# Substitutions in a minibinder against an ELMO domain-containing protein

The target was an ELMO domain-containing protein from Pentapetalae.

Target sequence: MRLLLKQVGDRATWEYPFAVAGINVSFMLIQMLDLCSAKPRCLPGINFVKLLAEDEDAFDVLYCIAFAMMDAQWLAMHASYMDFNDVLQVTRLQLERELSLEDINRMTDLPAYNLV

Starting binder sequence: MGDFSDDEKKAFKEMFMPNAQEFMKEVEPGNGDLKDYFKDPAEELFESDDYDDDEFIDLFRGFRAFIRYILREIRKKNRD

Folding the sequences together gives this model.
Amino acid sequence: MRLLLKQVGDRATWEYPFAVAGINVSFMLIQMLDLCSAKPRCLPGINFVKLLAEDEDAFDVLYCIAFAMMDAQWLAMHASYMDFNDVLQVTRLQLERELSLEDINRMTDLPAYNLV
Amino acid sequence: MGDFSDDEKKAFKEMFMPNAQEFMKEVEPGNGDLKDYFKDPAEELFESDDYDDDEFIDLFRGFRAFIRYILREIRKKNRD
Repeated sequence: MRLLLKQVGDRATWEYPFAVAGINVSFMLIQMLDLCSAKPRCLPGINFVKLLAEDEDAFDVLYCIAFAMMDAQWLAMHASYMDFNDVLQVTRLQLERELSLEDINRMTDLPAYNLV
Repeated sequence: MGDFSDDEKKAFKEMFMPNAQEFMKEVEPGNGDLKDYFKDPAEELFESDDYDDDEFIDLFRGFRAFIRYILREIRKKNRD
């Protein structure tokens, strides 16, 4: 039922939608945070870079949070693969909102961290 | 479970891969290093009507390696 990674054994047991979803989630996060610019120009990116400076795993944690958010939204919408971009956009907006909060000093301060 | 239906392949080609292509346009001009982590597999996948599951997995791994490089560079800049 869940979209999340179920890695057991060799690659032949992986779901193709998960691999492609993982690429798309990673692209969304890098774009949302403006990580390919010299410095992020948006508040979520500015705040995330501060988190990353103190926690080398911050992006991997955010990636897991993003998947957990998408999984919850996927179930709530009764989504299909054709709804993927809508689910991705809702997730992006929620993450932007959380990363714009004033009291986020570590990854565990994100409200959505409780989903992981 | 390695096989995907024609409808699933269509959805990935029409939604997921265009997102990846758009991202590559945004990253490549500004960094110059992105292609070092890929064998241009995204472009090969866009040109093919038949997708190999292993090609997508390898693309994902290459992208993850590039992300780790970017994150290390960001951390170095912010320690100053």

All structures and binding effects here are computed predictions that await experimental testing.

## 1. Candidate D53F

D53F gave a large predicted gain and became the current lead. In the binder's third helix, Asp53 had rested against target Tyr16, and Phe53 reached Glu15 as well. Removing a negative charge near that glutamate may have helped, as may the larger nonpolar surface. Binder Met15 also gained contact with target Val20 and a backbone hydrogen bond with Asn24.

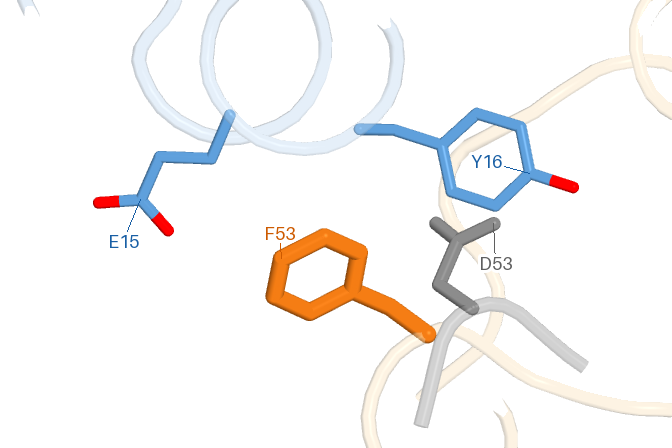
D53F beside target Glu15 and Tyr16, with the old side chain gray, the new one orange and target residues blue. Each close-up shows one of several predicted models, with close polar atoms joined by dashes; some don't hold up in repeat predictions, and the text doesn't count them.

## 2. Candidate F23W

F23W scored far below the current lead. Phe23, in the binder's first helix, had lain against target Phe27, Ile30 and Gln31. With tryptophan there, the binder could not be placed reliably, suggesting that the site had little room for a larger ring system.

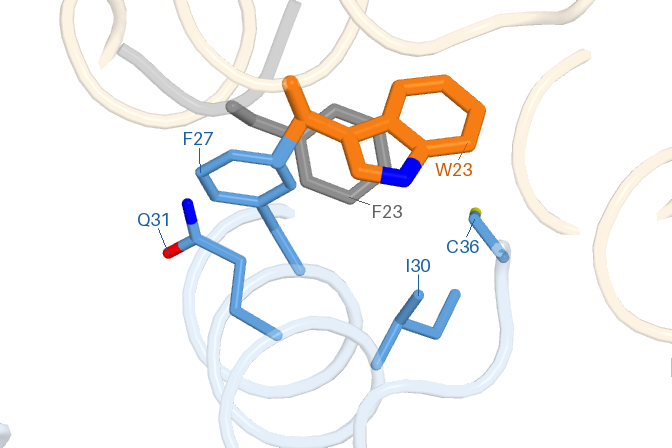
F23W with target Phe27, Ile30, Gln31 and Cys36.

## 3. Candidate L71R

L71R brought a large predicted loss. Leu71, in the binder's third helix, had met target Leu52 and Phe59, and the arginine variant yielded no dependable binding geometry. Burying a charge against these hydrophobic residues was probably too costly.

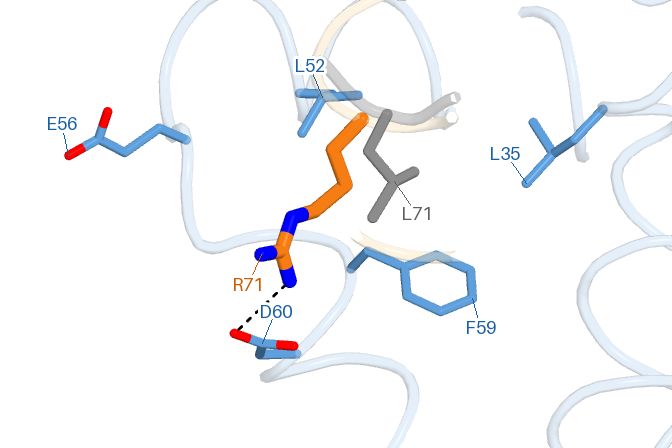
L71R with target Leu35, Leu52, Glu56, Phe59 and Asp60.

## 4. Candidate E26N + F56V + K77Y

E26N + F56V + K77Y came out behind in the prediction. In the binder's first helix, Asn26 only grazed target Gln31, to which Glu26 had hydrogen-bonded. In the third, Val56 gave up the contacts of Phe56 with target Tyr16, Ala19 and Val20, while position 77 made no lasting contact in either form. Either shortened side chain could explain the loss.

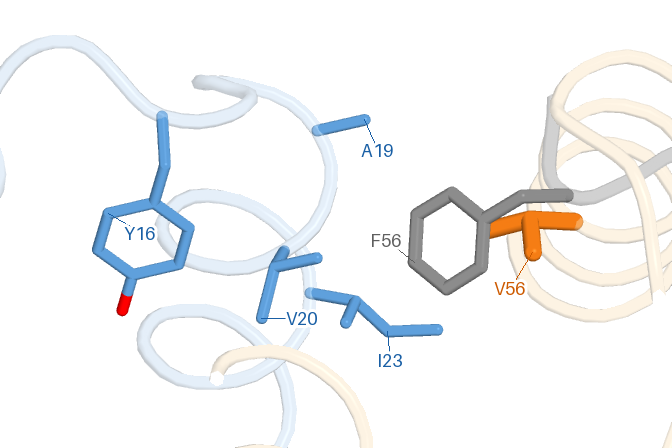
F56V with target Tyr16, Ala19, Val20 and Ile23.

## 5. Candidate F12V + E26I + I57V

F12V + E26I + I57V underperformed the current lead in silico. Val12, in the binder's first helix, kept target Tyr16 but exchanged Pro17 and Tyr81 for Val20. Binder Ile26 still touched target Gln31, though its hydrocarbon side chain could not hydrogen-bond, and Val57 lost a faint contact with target Ala19. The missing hydrogen bond was one plausible cause.

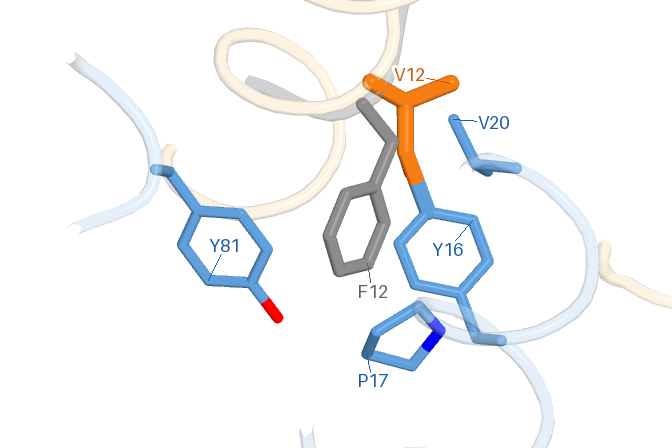
F12V with target Tyr16, Pro17, Val20 and Tyr81.

## 6. Candidate F23L + F60H + F66H

F23L + F60H + F66H fell far behind in the prediction. Binder Phe23 had covered target Phe27, Ile30 and Gln31, Phe60 had lain over Gly22 and Ile23, and Phe66 had touched Cys36. No trustworthy complex emerged. Leucine and histidine probably offered too little nonpolar surface, though their effects could not be separated.

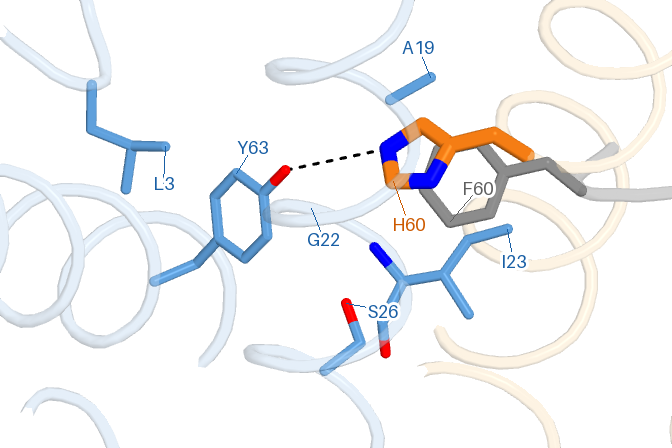
F60H with target Leu3, Ala19, Gly22, Ile23, Ser26 and Tyr63.

## 7. Candidate F4L + F63L + I74V

F4L + F63L + I74V was expected to reduce affinity. In the binder's opening loop, position 4 moved from target Pro17 to Tyr16. In the third helix, Leu63 kept target Ile23 and Phe27 but traded Ile30 for Ser26, while Val74 kept Val49 and traded Leu35 and Leu52 for Ala38. The smaller side chains seemed to cover the large hydrophobic residues less well.

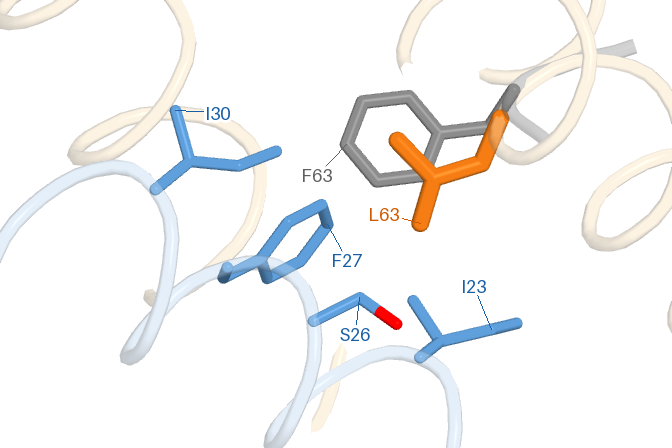
F63L with target Ile23, Ser26, Phe27 and Ile30.

## 8. Candidate F12L + G62A + I74V

F12L + G62A + I74V produced a large predicted loss. Binder Leu12 only skimmed target Tyr16, Pro17 and Val20, Val74 lost target Val49, and position 62 stayed off the interface. The whole binder shifted, breaking the hydrogen bond from its Glu26 to target Gln31 and pulling its Phe38 away from target Ile23 and Phe27. No single substitution could be blamed for that movement.

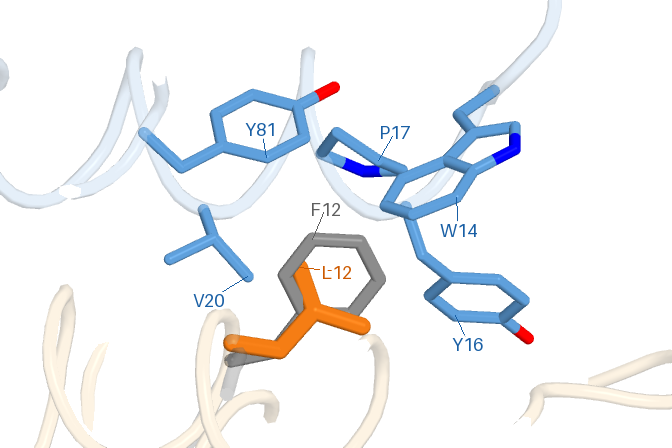
F12L with target Trp14, Tyr16, Pro17, Val20 and Tyr81.

## 9. Candidate M1S + A20F + R75K

M1S + A20F + R75K came out ahead in the prediction, and all three substitutions were carried forward. In the binder's first helix, Phe20 offered target Phe27 an aromatic ring in place of a methyl group, a plausible source of the gain. Binder Lys75 touched only target Leu52, so the hydrogen bonds from Arg75 to the backbone of Leu52 and Ala53 appeared dispensable here. Position 1 remained away from the target.

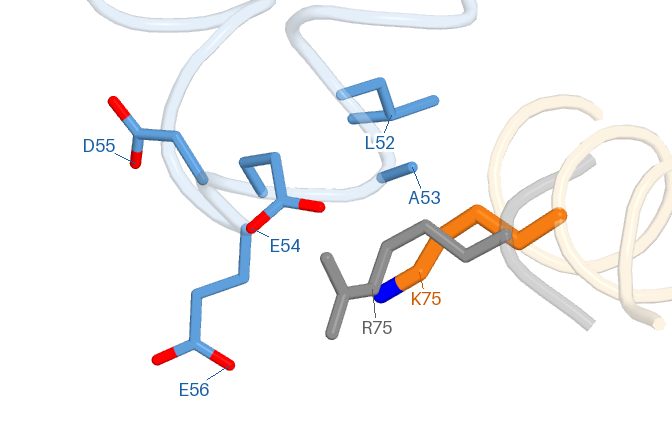
R75K with target Leu52, Ala53, Glu54, Asp55 and Glu56.

## 10. Candidate A11I + E26T + E73R

A11I + E26T + E73R scored below the current lead. Binder Ile11 met target Tyr81 as alanine had, and Arg73 merely brushed target Cys36 and Ser37. Binder Thr26 touched target Gln31 without the glutamate's hydrogen bond. A new backbone hydrogen bond between binder Glu22 and Gln31 apparently did not make up the difference.

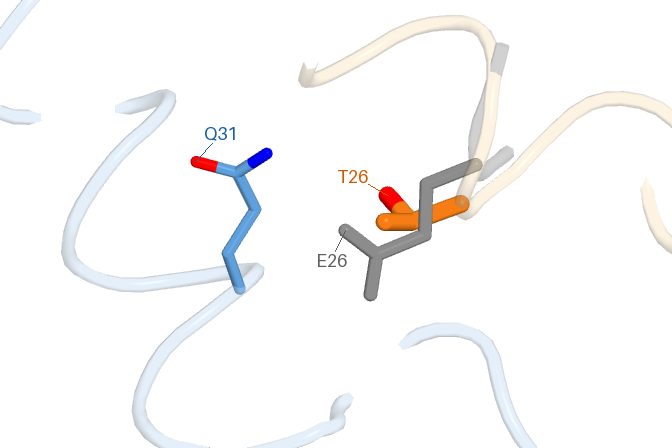
E26T with target Gln31.

## 11. Candidate F16Y + E22M + F66H

F16Y + E22M + F66H underperformed by a wide margin in silico. In the binder's first helix, Tyr16 kept target Ile23 and Phe27, and position 22 remained at the fringe of Gln31. Binder His66 lost target Cys36, and the backbone hydrogen bond between binder Met15 and target Asn24 disappeared. Polar groups at 16 and 66 may have suited these nonpolar surroundings poorly.

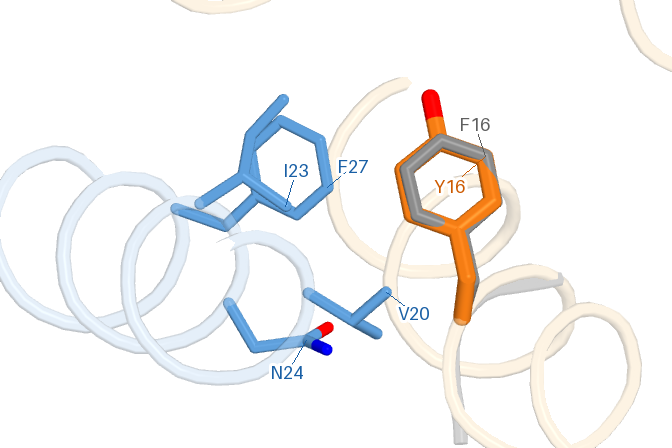
F16Y with target Val20, Ile23, Asn24 and Phe27.

## 12. Candidate E22S + N31F + F53T

E22S + N31F + F53T outperformed the current lead in silico and replaced it. Phe31, in a binder loop, settled against target Cys36, which asparagine had scarcely reached, while Ser22 stayed marginal to target Gln31. Binder Thr53 lost target Ala12 but kept Glu15 and Tyr16. A ring was thus unnecessary at 53, hinting that the earlier gain there came partly from removing aspartate.

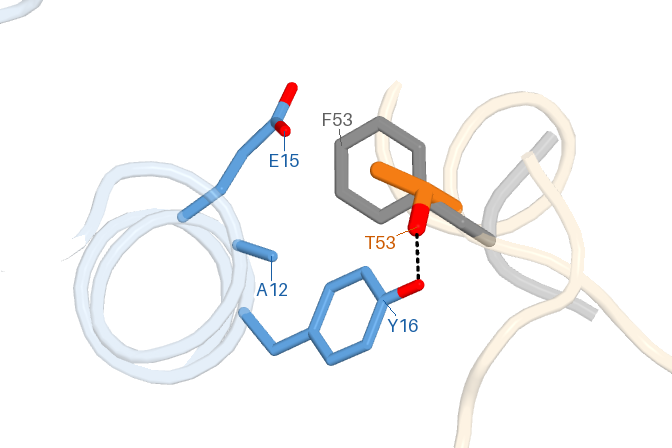
F53T with target Ala12, Glu15 and Tyr16.

## 13. Candidate F38N + F66Y + N78G

F38N + F66Y + N78G led to a large predicted loss. Phe38, in the binder's second helix, had covered target Ile23 and Phe27. In the third, Phe66 had met target Cys36, and Asn78 had met Lys39 and Val49. The variant's placement was too uncertain to interpret. Lost hydrophobic cover at 38, an added hydroxyl at 66 or a helix-loosening glycine could each have contributed.

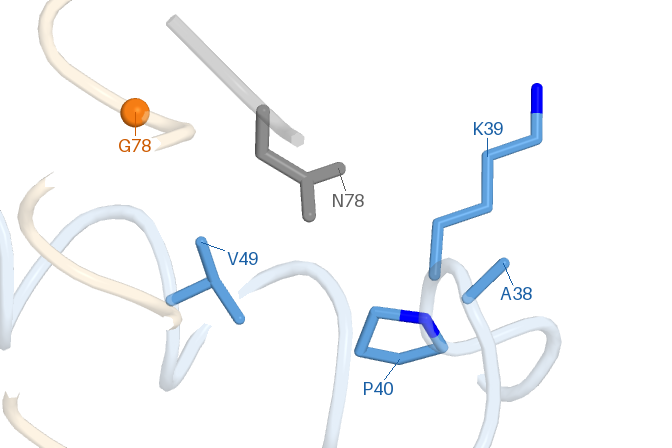
N78G with target Ala38, Lys39, Pro40 and Val49.

## 14. Candidate S22P + F23I + E26D

S22P + F23I + E26D was expected to reduce affinity sharply. Binder Ile23 retained target Phe27, Ile30 and Gln31, but the shorter Asp26 lost the hydrogen bond to Gln31. Binder Pro22 stayed peripheral, yet proline lacks a backbone amide hydrogen and may have distorted the first helix. Farther away, binder Phe60 lost target Gly22 and Tyr63.

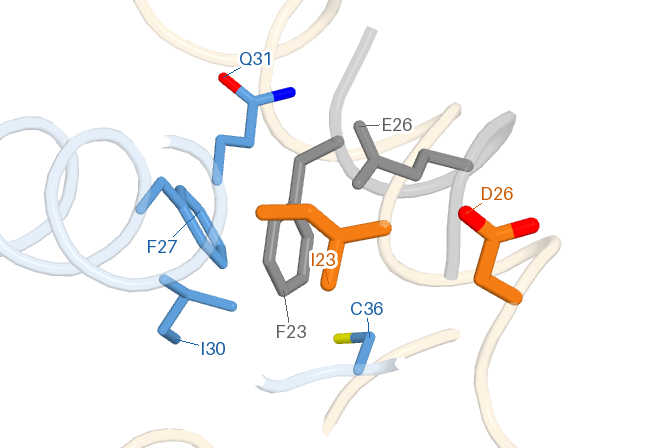
F23I + E26D with target Phe27, Ile30, Gln31 and Cys36.

## 15. Candidate F12Y + F56W + F66L

F12Y + F56W + F66L scored far below the current lead. Binder Tyr12 preserved contact with target Tyr16 and Pro17, and Trp56 kept Val20 and Ile23 but lost Ala19. Binder Leu66 no longer reached target Cys36, and Ile70 lost target Ile30. These modest changes did not fully explain so large a loss.

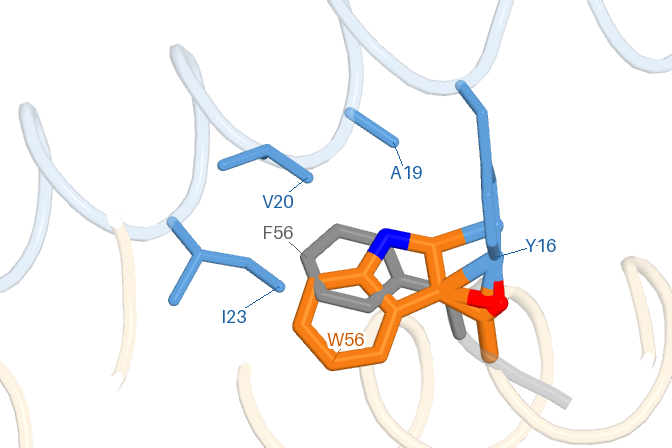
F56W with target Tyr16, Ala19, Val20 and Ile23.

## 16. Candidate M15I + F56L + F60A

M15I + F56L + F60A came out far behind in the prediction. Binder Ile15 kept target Phe84 but exchanged Val20 and Tyr81 for Met82. Binder Leu56 lost target Ala19, Val20 and Ile23, and Ala60 kept only a faint touch on Ile23. The binder shifted, and its Phe16 left target Ile23 and Phe27. Removing neighboring rings probably left this hydrophobic patch underfilled.

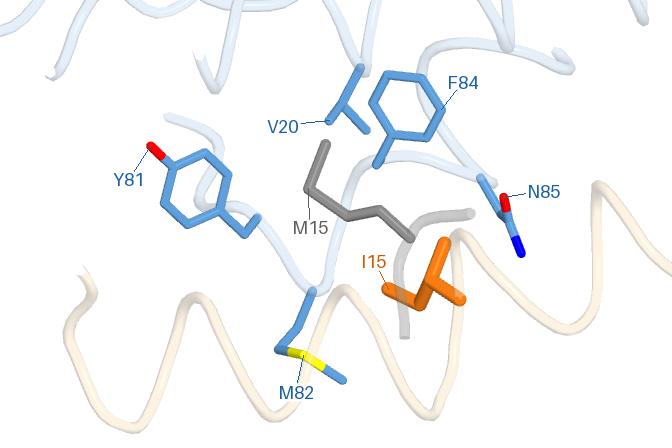
M15I with target Val20, Tyr81, Met82, Phe84 and Asn85.

## 17. Candidate F12L + F31D + K77V

F12L + F31D + K77V delivered a predicted gain and became the current lead. Binder Leu12 kept target Tyr16 but lost Pro17, and Asp31 left target Cys36. Val77, late in the binder's third helix, touched target Lys39 as well as Ala38, so removing a lysine near another lysine may have helped. F12L had also appeared in candidate 8, which suggested that its companions or the intervening substitutions mattered.

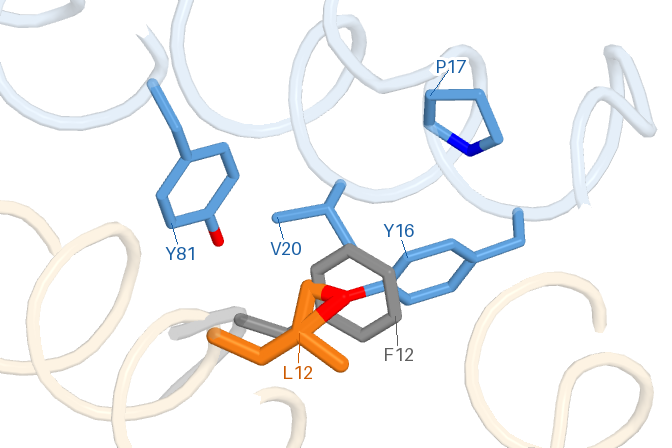
F12L with target Tyr16, Pro17, Val20 and Tyr81.

## The final design and what the target wants

Candidate 17 was the best overall and scored far above the starting binder, with a confidently predicted interface. Its net substitutions were M1S + F12L + A20F + E22S + N31D + D53T + R75K + K77V.

Final binder sequence: SGDFSDDEKKALKEMFMPNFQSFMKEVEPGDGDLKDYFKDPAEELFESDDYDTDEFIDLFRGFRAFIRYILREIKKVNRD

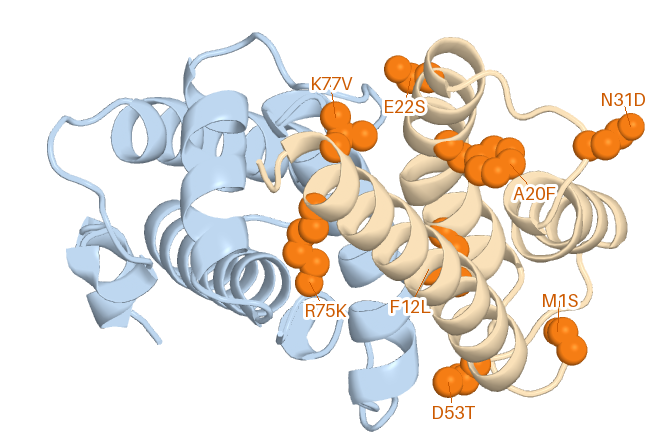
The final complex, with the target pale blue, the binder pale orange and side chains that differ from the start as orange spheres.

The predictions favored broad hydrophobic cover of the target helix bearing Val20, Ile23, Phe27 and Ile30, supplied by binder phenylalanines at 16, 20, 23, 38, 56, 60 and 63. Binder Met15 extended that cover to target Tyr81 and Phe84, and Phe66 met Cys36. Aliphatic side chains at binder positions 67, 70, 71 and 74 suited the patch formed by target Ile30, Leu35, Val49 and Phe59.

Among polar contacts, the predictions favored binder Glu26 hydrogen-bonding to target Gln31. Every candidate that replaced it fell behind, though always with other substitutions. Binder Asn19 bonded to target Asn24 and Asn85, and binder Arg64 formed a salt bridge with target Asp60, but neither was varied. The edges were more permissive, accepting leucine at binder position 12, phenylalanine or threonine at 53, lysine at 75 and valine at 77.

Single substitutions gave the clearest predicted warnings: avoid tryptophan at binder position 23, arginine at 71 and aspartate at 53. The combined substitutions argued, less directly, against shrinking the central phenylalanines or making them polar, trimming Ile74, and placing proline or glycine in the contacting helices.